Side-chain replacements in a nanobody against an XRE family regulator

The target is a bacterial transcriptional regulator of the XRE family: MEKKQANSIKWRFGKAIRRRRRELDLTQEQLAERAELHRSYLATIETGDRNPSLENIEKLAKALDISIADFFAQYNIESSDEA

The starting nanobody, numbered sequentially along its chain, is: QVQLQESGGGLVQAGGSLRLSCAASGRTSRIYAMGWYRQAPGKEREFVATIGEYGLTDYADSVKGRFTISRDNAKNTVYLQMNSLKPEDTAVYYCAATAKIRGLRALRGPSAFSYWGQGTQVTVSS

The two are predicted to dock like this:
């Protein structure tokens, strides 16, 4: 069985963070500062290696200038229907 | 429907200051971002500043360090504090709003915005 991180919720969340961060022209360091998190911790979230707490999810969403609800709905974090 | 009304424009000497206000009314709970654009005679409307739902700001290079955008969500009002004004800042200033979540580059384009005010004249004399 191949090991795959693809499509896990941690991986989808990490991709969503990176995508939104890049849409806002923020570096990892800038986003971490806004979210009051360590940059290295943010980097592990973006790669899907960390399961962030609910409180850290809120900090990240606000730092990305988006509500939690809209972030999950619009950045492909929920499982999608297969085409 | 969202209605936008600008105020605070006027005539000021170079080096002076003005504060523009934009009051939003109607279905304001759906506003994601608001911003200011300006248009001088014979020129296209140009980006000045934007502010997002949680206060993330962006500015045109020509106004960085001199202009500050801010937002009072309780009053559904956005402000543009304009300091160190130059004759080149002379224009009609328009307030704009969108309900659509966008990245910063998209918000620099006026096509990102669905609601516009009528504009307020700012004139900076030498």
């Amino acid at each position: 069985m191949e090991k795959k991180q693809a499509n896990s919720i941690k991986w989808r969340f990490g991709k969503a963070i990176r995508r939104r961060r890049r849409e806002l022209d923020l570096t990892q360091e800038q986003l971490a500062e806004r979210a009051e998190l360590h940059r290295s911790y943010l980097a592990t979230i973006e790669t899907g290696d960390r399961n962030p707490s609910l409180e850290n999810i809120e900090k990240l969403a606000k730092a990305l200038d988006i509500s939690i609800a809209d972030f999950f709905a619009q950045y492909n974090i929920e499982s999608s229907d297969e085409a | 429907q969202v209605q936008l009304q600008e105020s605070g424009g006027g005539l000021v000497q170079a080096g002076g200051s003005l504060r523009l206000s934009c009051a939003a009314s109607g279905r304001t709970s759906r506003i994601y971002a608001m911003g200011w654009y300006r248009q001088a005679p014979g020129k296209e409307r140009e980006f000045v500043a934007t502010i997002g739902e949680y206060g993330l700001t962006d500015y045109a290079d020509s106004v960085k360090g001199r202009f500050t955008i801010s937002r009072d969500n309780a009053k559904n009002t956005v402000y543009l504090q304009m300091n160190s004004l130059k004759p080149e800042d002379t224009a009609v200033y328009y307030c704009a709003a969108t309900a659509k979540i966008r990245g910063l580059r998209a918000l620099r384009g006026p096509s990102a915005f669905s609601y516009w005010g009528q504009g307020t004249q700012v004139t900076v004399s030498s």

None of these binders has been made or tested, so all structures and effects on binding are computed predictions.

Q: Suppose the binder takes Tyr54 to Ser, Gly55 to His, Ile101 to His and Leu104 to His. Tyr54 lies against target Lys62 and Asp65 through Ser67, Gly55 hydrogen-bonds to Asp65, and Ile101 and Leu104 meet target Ile66 and Leu24, respectively. Is that an upgrade?

A: No, a large predicted downgrade. No reliable binding mode emerges, possibly because three hydrophobic contacts become more polar at once.

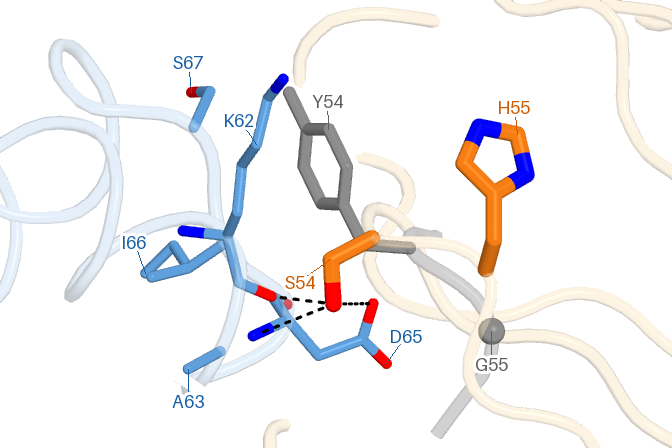
Tyr54 to Ser and Gly55 to His near target Lys62 and Asp65, with old side chains gray, new ones orange and target residues blue. In every panel, a dashed line is a polar contact in that particular model; only those that persist from model to model count as bonds in the text.

Q: The backbone of binder Glu53 bonds to target Asp65, Leu56 contacts target Leu24 and Asp65, and Gly103 and Arg105 graze the surface around target Glu23. Do Glu53 to Ser, Leu56 to Gln, Gly103 to Ile and Arg105 to Lys tighten binding?

A: No, predicted binding is far weaker, with no dependable placement. Polar glutamine may suit target Leu24 poorly, but its effect is not isolated.

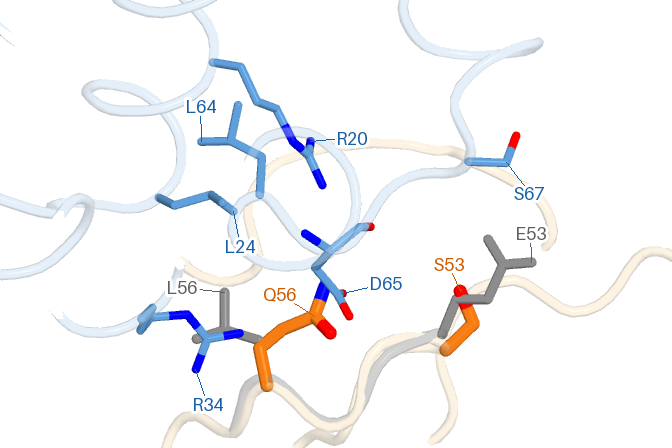
Leu56 to Gln and Glu53 to Ser, overlaid on the earlier pose, near target Leu24 and Asp65.

Q: Binder Gly52 skims target Asp65, Ile101 rests on target Ile66, and Ala106 and Ser114 make no lasting contact. Which way does binding move with Gly52 to Arg, Ile101 to Leu, Ala106 to Arg and Ser114 to Asp?

A: Sharply downward, by prediction. The complex becomes uncertain, perhaps because arginine needs more room than position 52 offers.

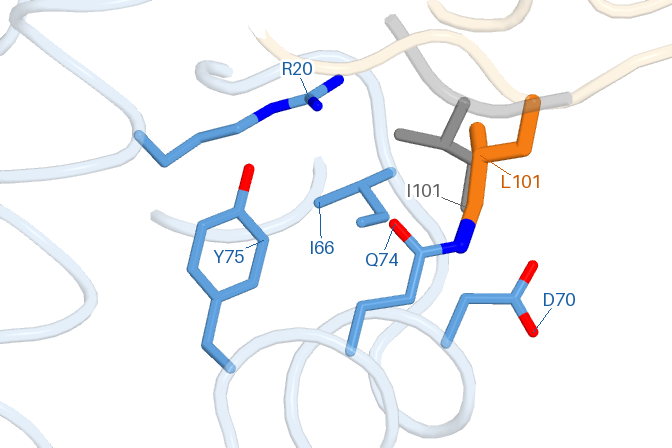
Ile101 to Leu near target Ile66, Asp70 and Tyr75.

Q: Binder Ala99, in CDR3, has no persistent target contact. Would Ala99 to Asn loosen the binder's grip?

A: No, its modelled grip tightens, and this variant becomes the parent sequence for the next round. Asn99 makes no steady contact either, and binder Tyr32 loses hydrogen bonds to target Arg20 and Asp65, so the contacts do not explain the gain.

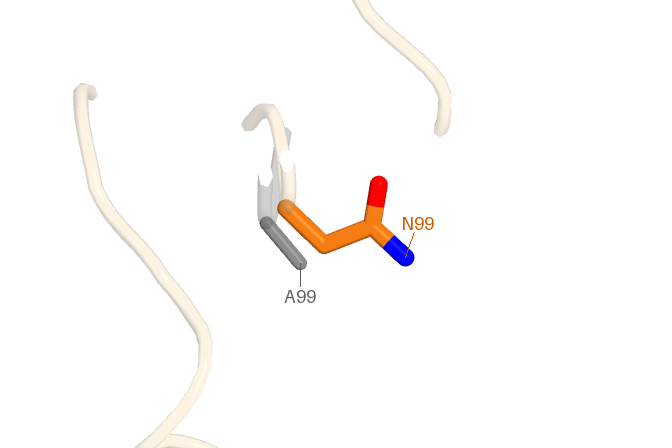
Ala99 to Asn, with no target residue close enough to draw.

Q: Binder Tyr54 covers target Lys62 and Asp65 through Ser67, while Gly52 and Gly103 brush target Asp65 and Glu23. Do Gly52 to Ala, Tyr54 to Ile and Gly103 to Ser give a tighter or looser binder?

A: Much looser, in the prediction, with no convincing pose. Branched isoleucine may be a poor substitute for the flat ring, or the loops may need their flexible glycines.

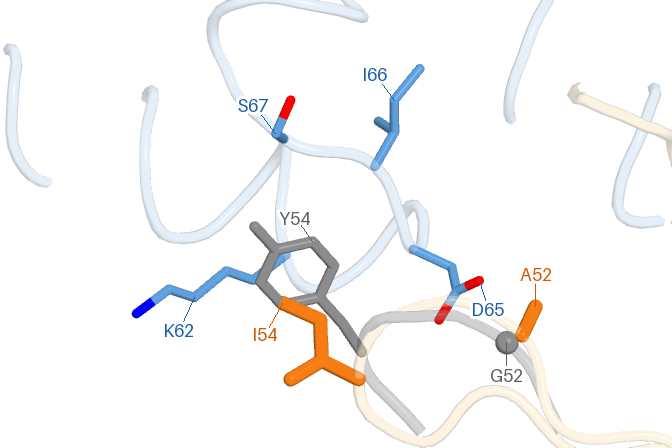
Tyr54 to Ile and Gly52 to Ala, overlaid on the earlier pose, near target Lys62 and Asp65.

Q: Binder Glu53 bonds through its backbone to target Asp65, and its negative charge sits near that of target Asp70. Would Glu53 to Leu be an upgrade?

A: No, the prediction is more of a wash, and Glu53 stays. Leucine keeps the backbone bond, removes the like charge and settles against target Ile66 and Ser67, while binder Tyr32 regains its bonds. These gains may be offset because binder Tyr54 leaves Ser67 and Leu56 loses a backbone bond to Asp65.

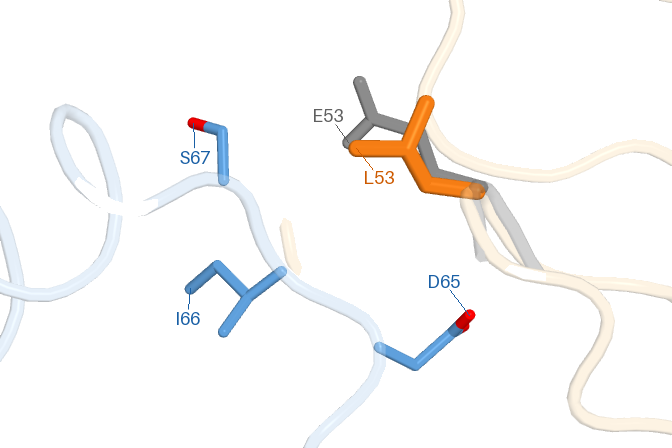
Glu53 to Leu beside target Asp65, Ile66 and Ser67.

Q: Binder Leu56 touches target Leu24, Arg34 and Asp65, with a backbone bond to the last. Does the Leu56 to Trp variant bind more tightly than the parent sequence?

A: No, computed binding is much weaker. The ring contacts target Arg34, Ala63 and Asp65 and bonds to the Lys62 backbone, giving up Leu24 and the Asp65 bond. That exchange does not readily explain so large a drop.

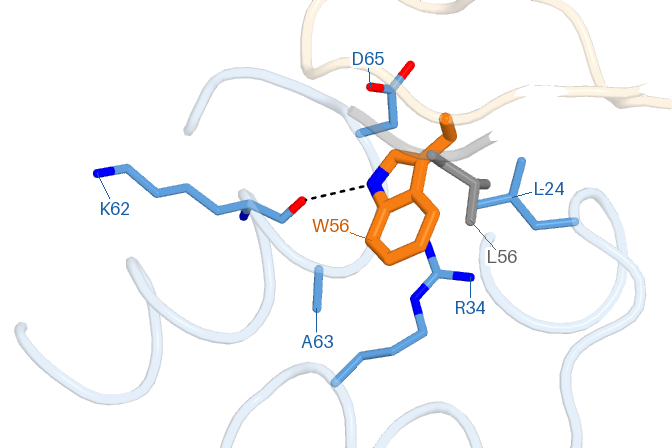
Leu56 to Trp among target Leu24, Arg34, Lys62 and Ala63.

Q: Binder Tyr32, in CDR1, now leans on target Asp70. In which direction does Tyr32 to Asn move binding?

A: No clear change is predicted, and Tyr32 stays. Asparagine makes no regular contact and binder Ile101 also loses Asp70, suggesting that these contacts contribute little.

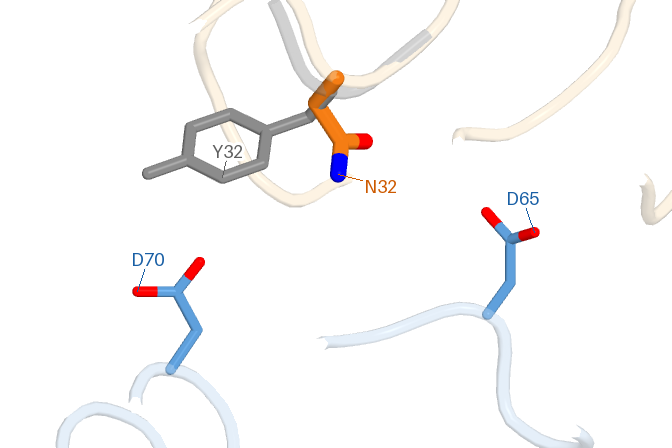
Tyr32 to Asn near target Asp65 and Asp70.

Q: Binder Leu56 still sits among target Leu24, Arg34 and Asp65. Would Leu56 to Arg cost any grip?

A: Yes, the expected grip loosens greatly, and the binder cannot be placed reliably. Although arginine could pair with Asp65, it may be repelled by target Arg34.

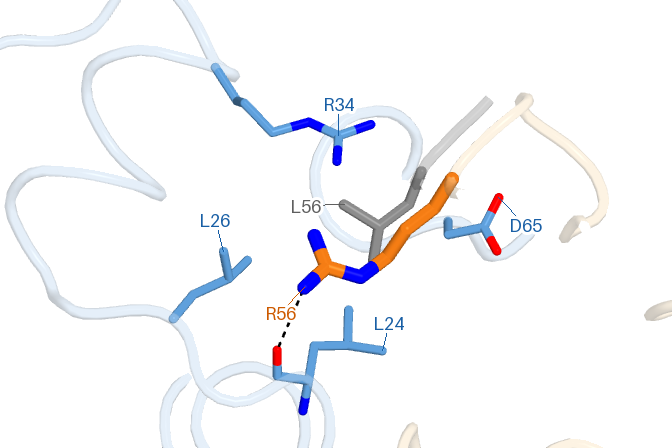
Leu56 to Arg near target Leu24, Arg34 and Asp65.

Q: Binder Tyr32 contacts target Asp70, Gly52 and Leu56 flank target Asp65, and Ile101 reaches target Ile66, Asp70 and Gln74. Is binding tighter or looser with Tyr32 to Arg, Gly52 to Tyr, Leu56 to Ala and Ile101 to Met?

A: It is predicted to be far looser, without a trustworthy pose. Crowding at position 52 and lost packing at 56 are both plausible causes.

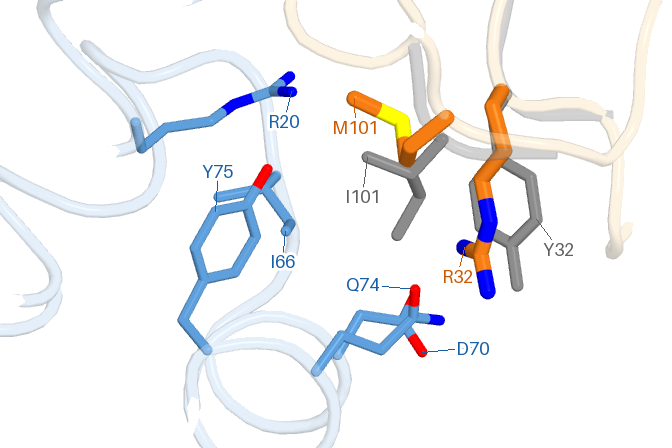
Ile101 to Met and Tyr32 to Arg, overlaid on the earlier pose, near target Arg20, Ile66 and Asp70.

Q: Suppose Glu53 to Leu, Leu56 to Trp and Gly109 to Asn come together. Binder Glu53 lies near target Asp70, Leu56 meets target Leu24, Arg34 and Asp65, and Gly109 has no stable contact. Is this an upgrade?

A: Yes, a predicted upgrade, and all three join Asn99 in the parent sequence. Leu53 presses against target Asp65, Ile66 and Ser67, while Trp56 covers target Arg34, Ala63 and Asp65 and bonds to the Lys62 backbone. Binder Leu104 gains target Asp25, although Tyr54 loses Ser67 and Gly55 its bond to Asp65. Neither Leu53 nor Trp56 helps alone, so they may cooperate in seating CDR2, or Asn109 may contribute indirectly despite lacking a steady contact.

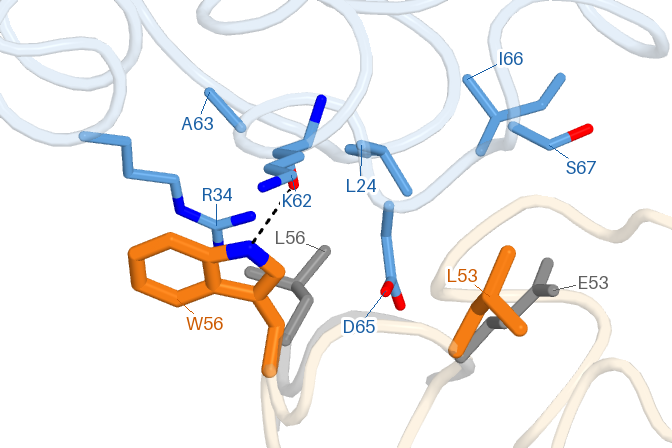
Leu56 to Trp and Glu53 to Leu beside target Arg34, Lys62, Asp65 and Ile66.

Q: Binder Tyr54 and Trp56 both engage target Lys62 and Asp65, the Arg102 backbone bonds to target Arg20, and Gly103 grazes target Arg20 and Glu23. Do Tyr54 to Leu, Trp56 to Leu, Arg102 to Met and Gly103 to Lys tighten binding?

A: No, modelled binding is far weaker, and no clear arrangement forms. Removing both aromatic rings may strip away too much contact surface, though losing the glycine could also matter.

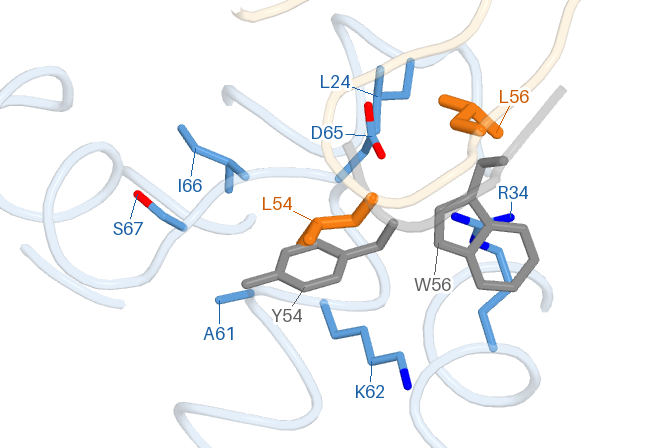
Tyr54 to Leu and Trp56 to Leu near target Arg34, Lys62 and Asp65.

Q: Binder Tyr32 now bonds to target Arg20 and the Asp65 backbone, Leu53 and Trp56 pack around Asp65, and Ser111 has no lasting contact. Which way do Tyr32 to Ile, Leu53 to Gly, Trp56 to Ile and Ser111 to Gly shift binding?

A: Predicted binding falls steeply, leaving the pose unresolved. The smaller residues at 53 and 56 probably give up much of the CDR2 packing.

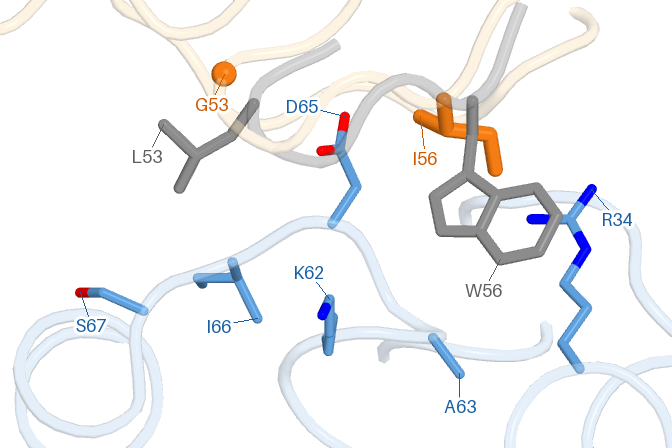
Trp56 to Ile and Leu53 to Gly near target Arg34, Asp65 and Ile66.

Q: Binder Arg102 hydrogen-bonds through its backbone to target Arg20. Would the Arg102 to Leu variant lose grip?

A: No, its computed grip stays about the same, and the replacement is not kept. The bond survives, presumably because it needs only the main chain, and binder Ile101 picks up target Gln74 without evident benefit.

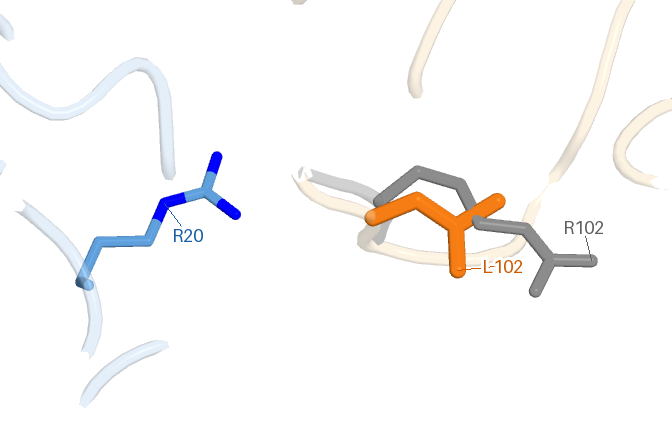
Arg102 to Leu beside target Arg20.

Q: With binder Tyr32 bonded to target Arg20 and the Asp65 backbone, does Tyr32 to Asn make the present parent sequence a tighter or looser binder?

A: Neither, as predicted affinity roughly matches, and the parent sequence stands. Asn32 loses both bonds and only brushes target Asp70. Such polar bonds may be worth little when water can take their place.

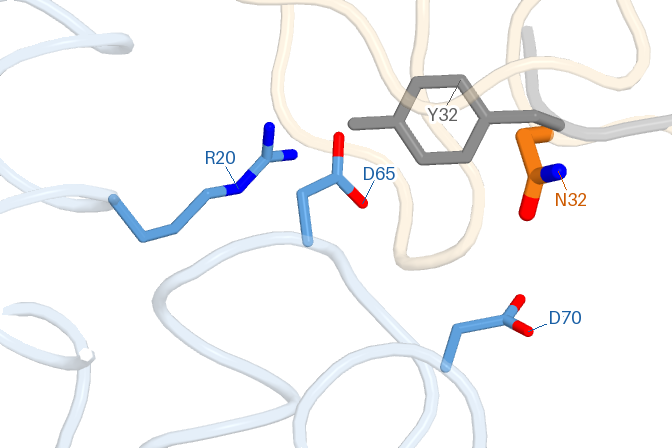
Tyr32 to Asn near target Arg20, Asp65 and Asp70.

Q: Binder Tyr32, Gly52, Leu53 and Trp56 all border target Asp65, with Trp56 also against target Arg34. Would Tyr32 to His, Gly52 to Tyr, Leu53 to Met and Trp56 to Glu be an upgrade?

A: No, a severe downgrade is predicted, with no credible docking. Glutamate trades a broad ring for a negative charge near acidic Asp65, and tyrosine may overfill position 52.

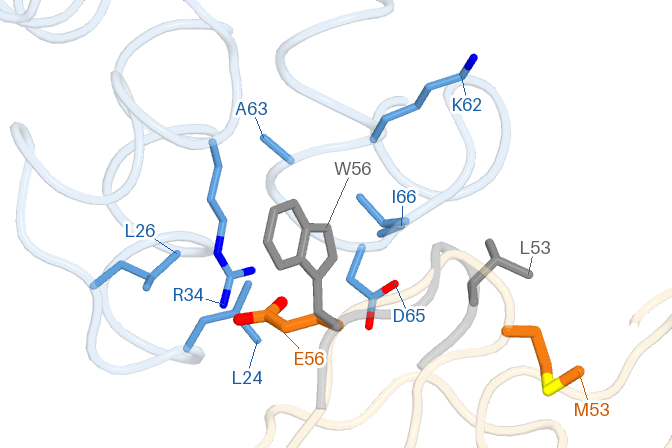
Trp56 to Glu and Leu53 to Met, overlaid on the earlier pose, near target Arg34, Asp65 and Ile66.

Q: Binder Tyr32 and Arg102 both bond to target Arg20, while Ala106 and Ala112 make no consistent contact. Do Tyr32 to Asn, Arg102 to Leu, Ala106 to Gly and Ala112 to Gly tighten binding?

A: Yes, tighter binding is predicted, and all four are kept. Asn32 skims target Asp70, Leu102 retains the backbone bond, and neither glycine engages the target steadily, so the contacts leave the gain unexplained. Since the first two replacements are neutral singly, they may act together, or the glycines may help CDR3 settle.

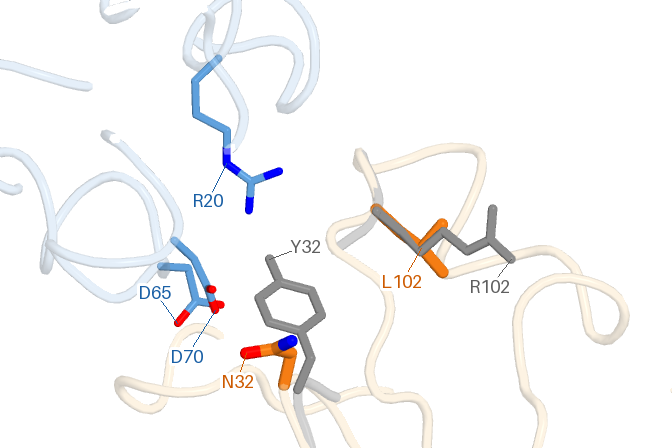
Arg102 to Leu and Tyr32 to Asn near target Arg20, Asp65 and Asp70.

The best design carries Asn32, Leu53, Trp56, Asn99, Leu102, Gly106, Asn109 and Gly112. Its interface is modelled with confidence, and it is predicted to bind far better than the starting nanobody.

Its sequence is: QVQLQESGGGLVQAGGSLRLSCAASGRTSRINAMGWYRQAPGKEREFVATIGLYGWTDYADSVKGRFTISRDNAKNTVYLQMNSLKPEDTAVYYCAATNKILGLRGLRNPSGFSYWGQGTQVTVSS

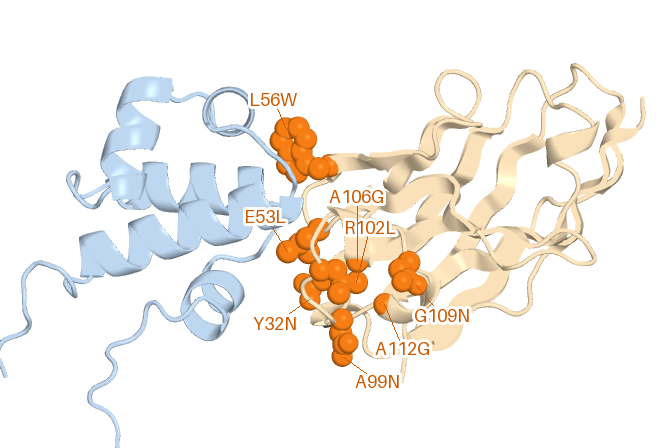
The final complex, with the target pale blue, the binder pale orange and side chains that differ from the start as orange spheres.

Against this target, the predictions favor hydrophobic and aromatic CDR2 side chains gathered around target Asp65. Binder Leu53 covers target Ile66 and Ser67, Tyr54 lies on target Lys62, Asp65 and Ile66, and both offer backbone bonds to Asp65. Trp56 adds a broad ring against target Arg34 and Ala63 and a bond to the Lys62 backbone, though it is favored only in company with Leu53 and Asn109.

In CDR3, the favored design keeps aliphatic Ile101 against target Ile66, Asp70 and Tyr75, and Leu104 against target Leu24 and Asp25. Backbone bonds run from binder positions 102 and 104 to target Arg20 and Glu23. Position 102 accepts arginine or leucine, and position 32 does not need its ring.

The predictions disfavor arginine at binder position 56. Variants that enlarge Gly52 or Gly103, or replace Tyr54 or Ile101, also fare badly, although each carries other changes that could share the blame. Replacements that are neutral or harmful alone can still be favored in combination.